The target is a DUF5655 domain-containing protein from Bacteroidota, and the starting design is a 90-residue minibinder that rests its second and fourth helices against the target's strands and neighbouring loops.

Target sequence, possibly one domain of the full protein: MSEGEDLSAYLNGKTEYTLALFRFFIAEFSKLGDVNVRPLKSMIAIEGNHNYAHITNLGKNYIHIVFHFSQPFTDNLCFSKIAQVPGTRQFNHHLRIYHKDDLNEEVKAYMKMAVLGLERA

Starting binder: GLRKVLEEVERDIREGKYFDAEEVLMDNIFQNRPDVAKDPEVNRAARELIELLYDAGFAAFFPGDHSLAKPALEQLEKLRAEIAKAGALN

In silico complex, binder last:
């Protein structure tokens, strides 16, 4: 089995609803910058010249997204969890998208920040 | 009941599949059994496990550290006990 490089194998068995969310998310990300989707052993990396985010889950009706910033953006409406990686200045910002409309202006601002490499951890 | 769900979660944790374990919990307890998830002690135990599973998943990837598997298994046993108390295990 090809670890981390077989996107179709990673997506096999996922619900059509969640696959549609995934494709929509990637399409919206691609409007903001150059985007490559790289499957890893346990998650999907979204990247260009640098990492923008990871997708940890394609669940039954949601996708779970993590941004990696150098500070905690606690004044937000979209993140369900912000966790510091112990011993580092990396803060993992967790977000779930259940509907296309959850990918709102606030979320797109964080996606753009990731693409621009602002606050990279 | 939820016995088989929790057995699957345990298997996933022991195999280092922490994000898969979280997904099983989310899909099968919070989405499919909101009646069980509304119990305050079940809810707290499940949310604490979910948070541990996310941390374990990233530790396992960056830097390949599986030491959070043990605390995740301990939290799973707390969740199992609360589900049993709520009458939803079997």
């Amino acid at each position: 089995m090809s670890e981390g490089e077989d996107l179709s194998a990673y997506l096999n068995g996922k619900t059509e609803y969640t696959l549609a969310l995934f494709r929509f998310f990637i399409a919206e990300f691609s409007k903001l910058g150059d985007v490559n989707v790289r499957p890893l052993k346990s998650m999907i990396a979204i990247e260009g010249n640098h990492n923008y985010a990871h997708i940890t889950n394609l669940g039954k009706n949601y996708i779970h997204i993590v941004f990696h910033f150098s500070q905690p953006f606690t004044d937000n409406l979209c993140f369900s969890k912000i966790a510091q990686v112990p011993g580092t200045r990396q803060f993992n910002h967790h977000l779930r998208i259940y509907h296309k409309d959850d990918l709102n202006e606030e979320v797109k601002a964080y996606m753009k920040m990731a693409v621009l490499g602002l606050e990279r951890a | 009941g939820l016995r088989k769900v929790l057995e699957e979660v345990e298997r996933d944790i022991r195999e280092g599949k922490y994000f898969d374990a979280e997904e099983v919990l989310m899909d099968n307890i919070f989405q499919n059994r909101p009646d069980v998830a509304k119990d305050p002690e079940v809810n707290r135990a499940a949310r604490e496990l979910i948070e541990l599973l996310y941390d374990a998943g990233f530790a396992a990837f960056f830097p390949g550290d599986h030491s959070l598997a043990k605390p995740a298994l301990e939290q799973l046993e707390k969740l199992r006990a609360e589900i049993a108390k709520a009458g939803a295990l079997n």

On helix 2, the binder's Phe19 lies against the target's Ser42, Met43 and Thr56, while Glu22, Glu23, Met26, Gln31 and Asn32 meet a target patch that includes Asn57, Gly59 through Tyr62, and Arg96. On helix 4, Glu51 and Asp55 engage the target's Lys81, and the binder's Tyr54, Phe58 and Phe61 spread across the adjoining surface. Just past that helix, Phe62 touches the target's His54.

All structures and changes in binding described here come from a computer model's assessment of predicted interfaces, not from measurement. Each round makes one mutation in the parent sequence, meaning the best binder so far, and is judged against it.

Round 1. What happens on changing the binder's tyrosine 54 to tryptophan?

Result: Predicted binding is weaker, and tyrosine stays. Tyr54 hydrogen bonds to the target's His64 and Arg96 and rests against His64 and His94. With tryptophan, the binder cannot be placed reliably. The larger ring, which lacks a hydroxyl, may fit poorly among these polar side chains.

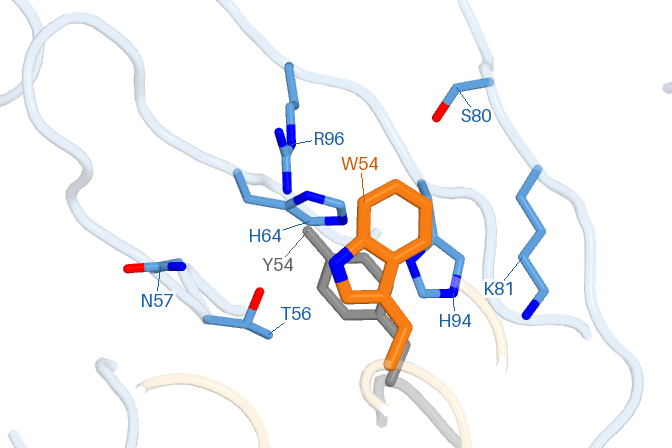
Tyrosine 54 (gray) to tryptophan (orange), with target residues in blue, including His64, His94 and Arg96. Dashes in these pictures mark polar contacts in a single prediction; the discussion ignores those that don't recur across predictions.

Round 2. How does the binder respond to mutating aspartate 27 to threonine on helix 2?

Result: The mutation is predicted to impair binding and is dropped. Asp27 only grazes the target's Gly59, Lys60 and Tyr62, yet the threonine variant has no dependable docking position. Such light contacts do not explain the loss, though a negative charge near Lys60 may matter.

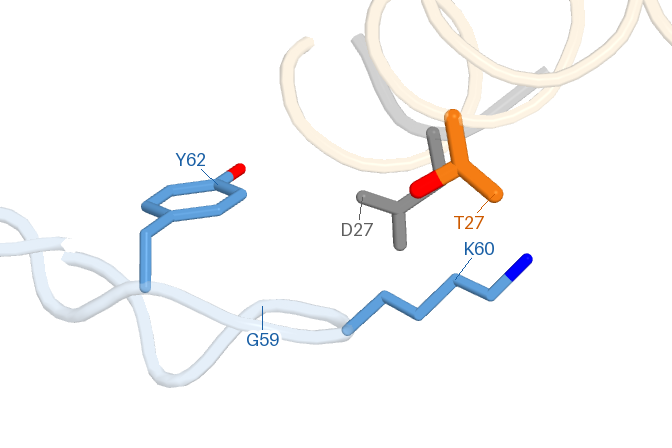
Aspartate 27 to threonine, overlaid on the parent's pose beside the target's Gly59, Lys60 and Tyr62.

Round 3. On helix 4, what comes of changing glutamate 51 to serine?

Result: Predicted affinity is much lower, so glutamate remains. Glu51 lies against the target's Lys81 and makes a backbone hydrogen bond with it, whereas the serine variant's placement is uncertain. Serine has the same backbone groups, which suggests that glutamate's length or charge is what is missed.

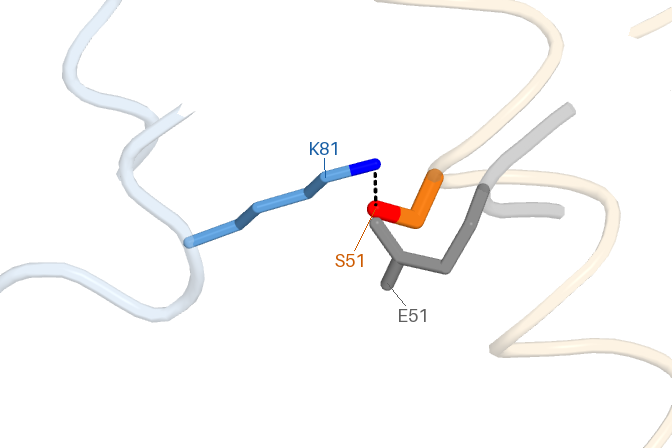
Glutamate 51 to serine, next to the target's Lys81.

Round 4. What if the charge is kept on a shorter side chain, with glutamate 22 to aspartate?

Result: This variant is expected to be a weaker binder and is set aside. From helix 2, Glu22 forms a hydrogen bond with the target's Asn57 and a salt bridge with Arg96. Aspartate yields no trustworthy complex, perhaps because a chain one carbon shorter cannot reach those partners as well.

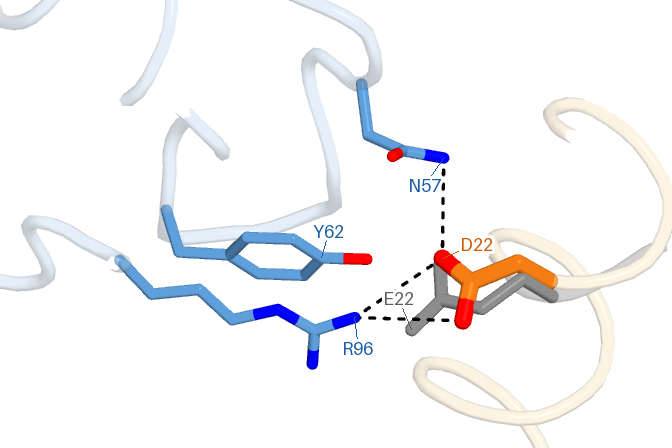
Glutamate 22 to aspartate, with the target's Asn57, Tyr62 and Arg96.

Round 5. Near the end of helix 2, what is the effect of glutamine 31 to isoleucine?

Result: Predicted binding is much stronger, and Ile31 enters the parent sequence. Glutamine offers a hydrogen bond to the target's Asn61, while isoleucine nestles against Lys60, Asn61 and Tyr62. A nonpolar side chain probably suits the tyrosine ring and the lysine's carbon chain.

Other contacts shift too. The binder's Glu23 gains a salt bridge to the target's Lys14, and Asp27 settles against the target's Gly59 and hydrogen bonds to the Lys60 backbone. The target's Arg96 loses its salt bridge with Glu22 and its hydrogen bond with Tyr54.

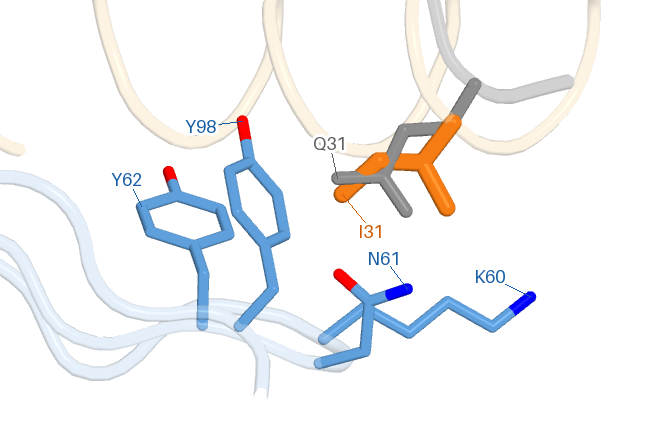
Glutamine 31 to isoleucine, with the target's Lys60, Asn61, Tyr62 and Tyr98.

Round 6. One position along, how does asparagine 32 to aspartate fare?

Result: It is predicted to improve binding, and Asp32 is carried forward. Asparagine hydrogen bonds to the target's Lys60. Aspartate, almost the same shape, lies against that lysine and forms a salt bridge with it, so the added charge is the likely source of the gain.

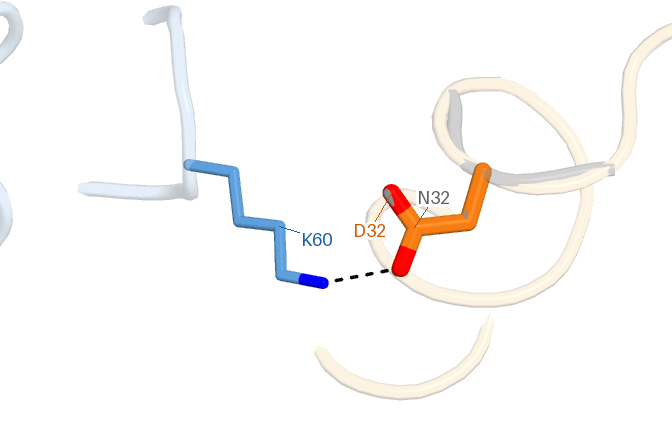
Asparagine 32 to aspartate, beside the target's Lys60.

Round 7. What follows from mutating phenylalanine 58 to alanine on helix 4?

Result: The mutation is predicted to be very harmful and is not kept. Phe58 covers the target's Met43, Thr56, Val66 and His68. With alanine, no convincing arrangement of the complex emerges. A methyl group presumably leaves most of this partly hydrophobic patch uncovered.

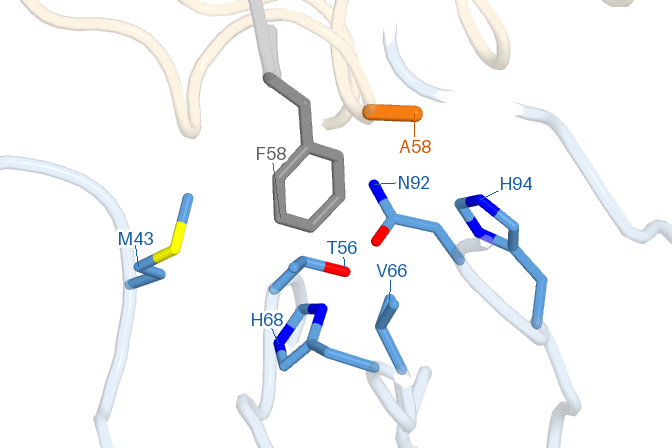
Phenylalanine 58 to alanine, among target residues including Met43, Thr56, Val66 and His68.

Round 8. And on helix 2, what about phenylalanine 19 to threonine?

Result: Predicted binding is far weaker, and the parent sequence stands. Phe19 sits against the target surface around Ser42 and Thr56 and makes a backbone hydrogen bond to Asn57. Threonine holds no lasting contact, and the binder sits differently on the target. The ring appears to help fix the binder's orientation.

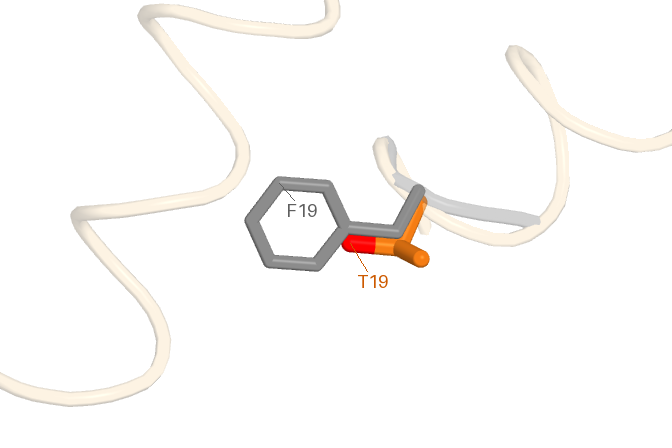
Phenylalanine 19 to threonine, with the parent binder overlaid on the new pose and no target residue near enough to draw.

Round 9. Back on helix 4, what does tyrosine 54 to glutamate do?

Result: Predicted affinity is higher, and Glu54 joins Ile31 and Asp32 in the parent sequence. Glutamate gives up tyrosine's hydrogen bond to the target's His64, still lies against His64 and His94, and adds salt bridges to Lys81 and Arg96. The binder's Glu22 trades its hydrogen bond to the target's Asn57 for one to His64 and recovers its salt bridge with Arg96. Glu51 regains a backbone hydrogen bond to the target's Lys81. A flexible polar chain seems to suit this basic site better than the rings of tyrosine or tryptophan.

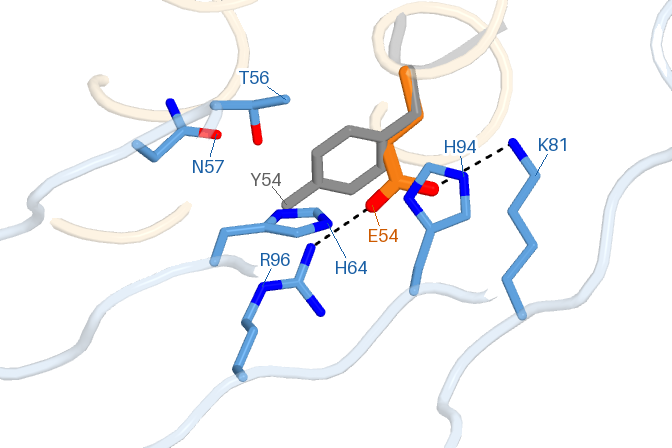
Tyrosine 54 to glutamate, with target residues including His64, Lys81, His94 and Arg96.

Round 10. What is the outcome of exchanging one hydrophobic residue for another, phenylalanine 19 to leucine?

Result: The variant is expected to be a much weaker binder, so Phe19 stays. Leucine retains none of phenylalanine's contacts with the target's Ser42, Thr56 and Asn57, and the binder's Ile31 loses touch with the target's Lys60. Taken with the threonine variant, this suggests that the site needs the size or flatness of the ring as well as hydrophobicity.

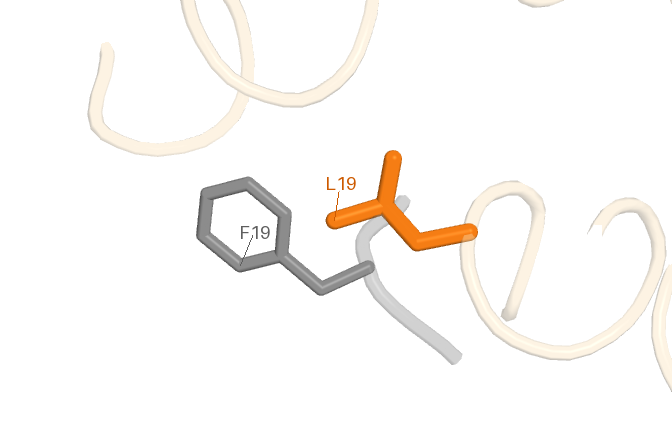
Phenylalanine 19 to leucine, with the parent binder superimposed on the new pose and no target residue within drawing range.

Round 11. In the loop after helix 4, how does phenylalanine 62 to tyrosine turn out?

Result: Predicted binding is about the same, and the parent sequence is unchanged. Although Phe62 touches the target's His54 in the starting design, it has no persistent target contact in the current parent. Tyrosine has none either, so its hydroxyl apparently finds no partner there.

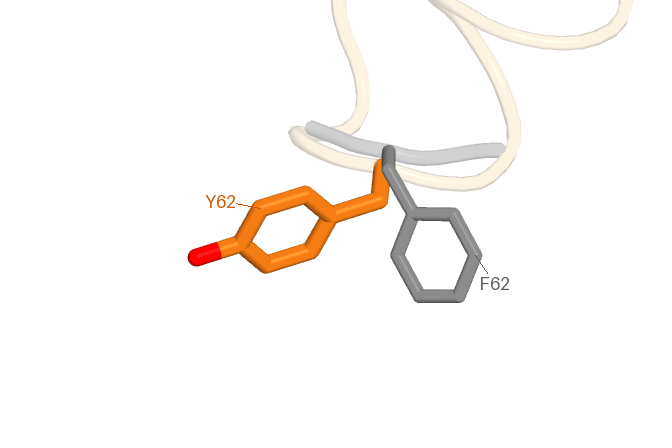
Phenylalanine 62 to tyrosine, with no target residue close enough to show.

Round 12. In the same loop, what results from proline 63 to phenylalanine?

Result: The mutation is predicted to be harmless but brings no clear benefit, so proline stays. Pro63 makes no consistent contact, whereas phenylalanine reaches the target's Val85. The binder's Phe62 also meets the target's Gln90, and Phe19 exchanges contact with the target's Ser42 for Met43. Extra contacts at the rim need not raise predicted affinity.

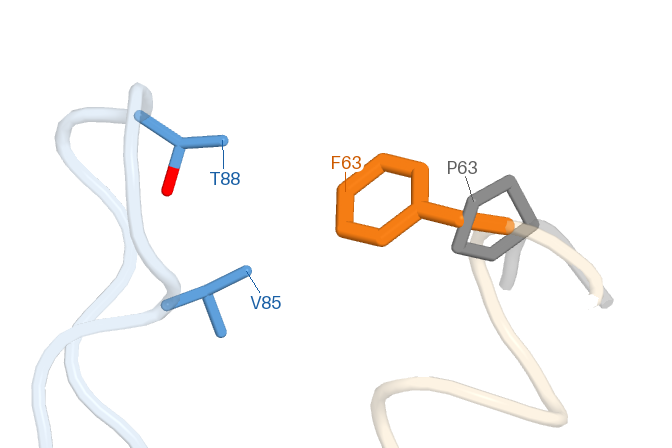
Proline 63 to phenylalanine, near the target's Val85 and Thr88.

Round 13. On helix 2, how does glutamate 23 to aspartate compare with the parent?

Result: Predicted affinity is lower, and glutamate is retained. Glu23 forms a salt bridge with the target's Lys14, hydrogen bonds to Asn57 and rests on Gly59. Aspartate replaces all of these with a hydrogen bond to the target's Tyr62, while the binder's Phe19 picks up the target's Met43. With the charge unchanged, shorter reach is the likely cause.

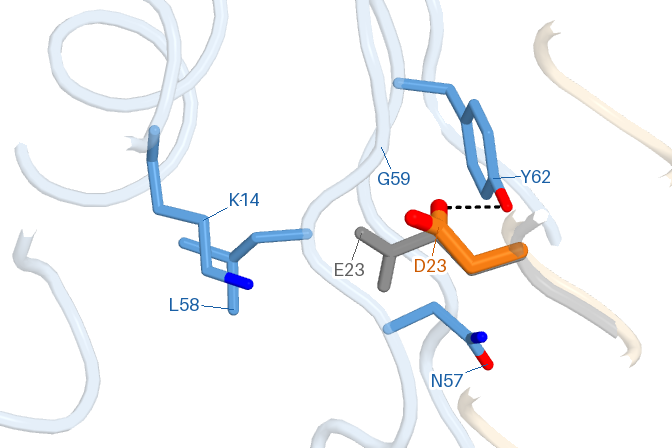
Glutamate 23 to aspartate, with target residues including Lys14, Asn57, Gly59 and Tyr62.

Round 14. One helical turn further on, what happens with aspartate 27 to methionine?

Result: This is predicted to impair binding severely, and Asp27 remains. In the current parent, aspartate fits against the target's Gly59 and Lys60 and hydrogen bonds to the Lys60 backbone. The methionine variant cannot be positioned with confidence. Since threonine also does worse here, this target loop probably prefers a compact, negatively charged hydrogen bond acceptor.

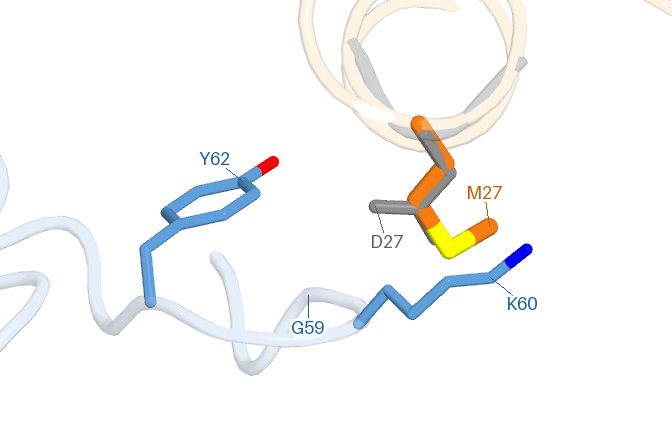
Aspartate 27 to methionine, overlaid on the parent's pose with the target's Gly59, Lys60 and Tyr62.

Round 15. What if an acid on helix 4 becomes its amide, with glutamate 54 to glutamine?

Result: Predicted affinity is essentially unchanged, and Glu54 is kept. Glutamine lacks glutamate's salt bridges to the target's Lys81 and Arg96 and its contact with His64, but it hydrogen bonds to Lys81 and still touches His94. The binder's Glu22 loses its hydrogen bond to the target's His64, and Glu23 lies more snugly against the target's Asn57. Glutamate's advantage over tyrosine may therefore owe more to shape and polarity than to charge.

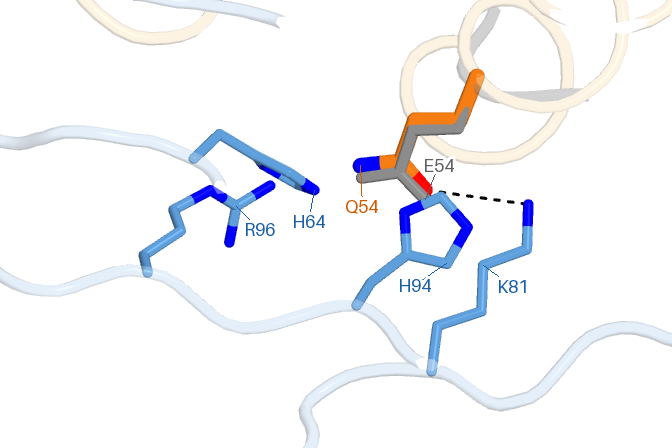
Glutamate 54 to glutamine, with the target's His64, Lys81, His94 and Arg96.

Round 16. In the middle of helix 2, what is the effect of methionine 26 to leucine?

Result: Predicted binding is much weaker, so methionine stays. Met26 lies against the target's Tyr62 and Arg96, while the leucine variant has no well-defined placement. Methionine's flexible, unbranched chain may settle against these residues in a way that branched leucine cannot.

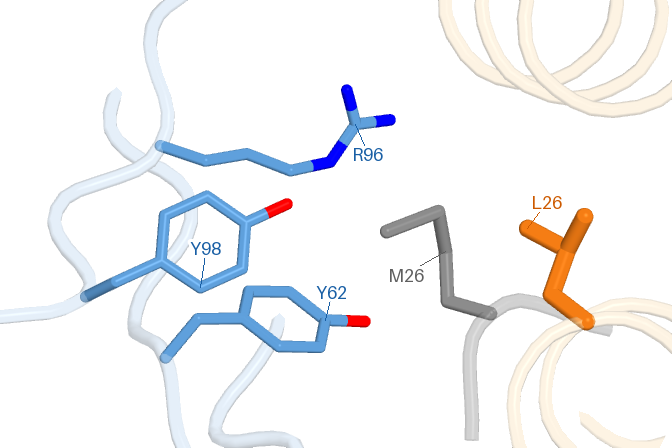
Methionine 26 to leucine, overlaid on the parent's pose with the target's Tyr62, Arg96 and Tyr98.

The best design overall carries glutamine 31 to isoleucine, asparagine 32 to aspartate and tyrosine 54 to glutamate. It is expected to be a much stronger binder than the starting design, and its interface is predicted with confidence.

Final binder: GLRKVLEEVERDIREGKYFDAEEVLMDNIFIDRPDVAKDPEVNRAARELIELLEDAGFAAFFPGDHSLAKPALEQLEKLRAEIAKAGALN

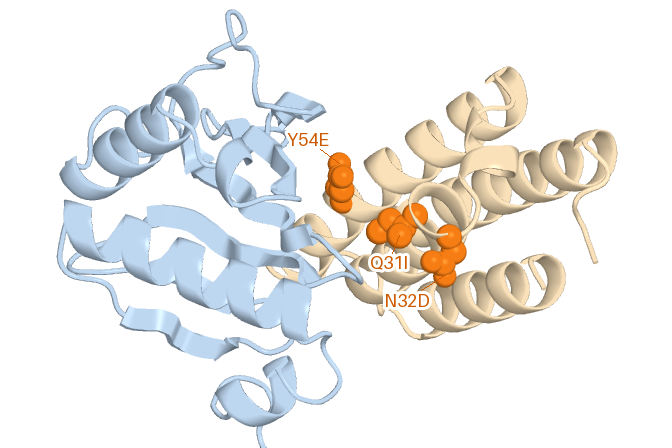
The whole final complex, with the target in pale blue, the binder in pale orange and the side chains that differ from the start as orange spheres.

Against this target, the predictions favor a binder with well-fitted hydrophobic side chains: phenylalanine at 19 against the target's Ser42 and Thr56, phenylalanine at 58 over its Met43 and Val66 patch, methionine at 26 against its Tyr62 and Arg96, and isoleucine at 31 along its Lys60 to Tyr62 stretch.

Around these, they favor acidic residues of suitable length. Glutamates at binder positions 22, 23 and 51 reach the target's Arg96, Lys14 and Lys81 respectively, and aspartates at 27 and 32 engage the backbone and side chain of its Lys60. Binder position 54 does best with a flexible polar residue, either glutamate or glutamine. The binder's Asp55 and Phe61 also contact the target but are untested, and the mutations tried at its loop positions 62 and 63 make little difference.

The predictions argue against smaller residues in place of the binder's rings at 19 and 58, shortened side chains at 22, 23 and 51, threonine or methionine at 27, leucine at 26, and a bulky aromatic at 54. Even a substitution that preserves charge or hydrophobicity can lower predicted affinity when it changes reach or shape.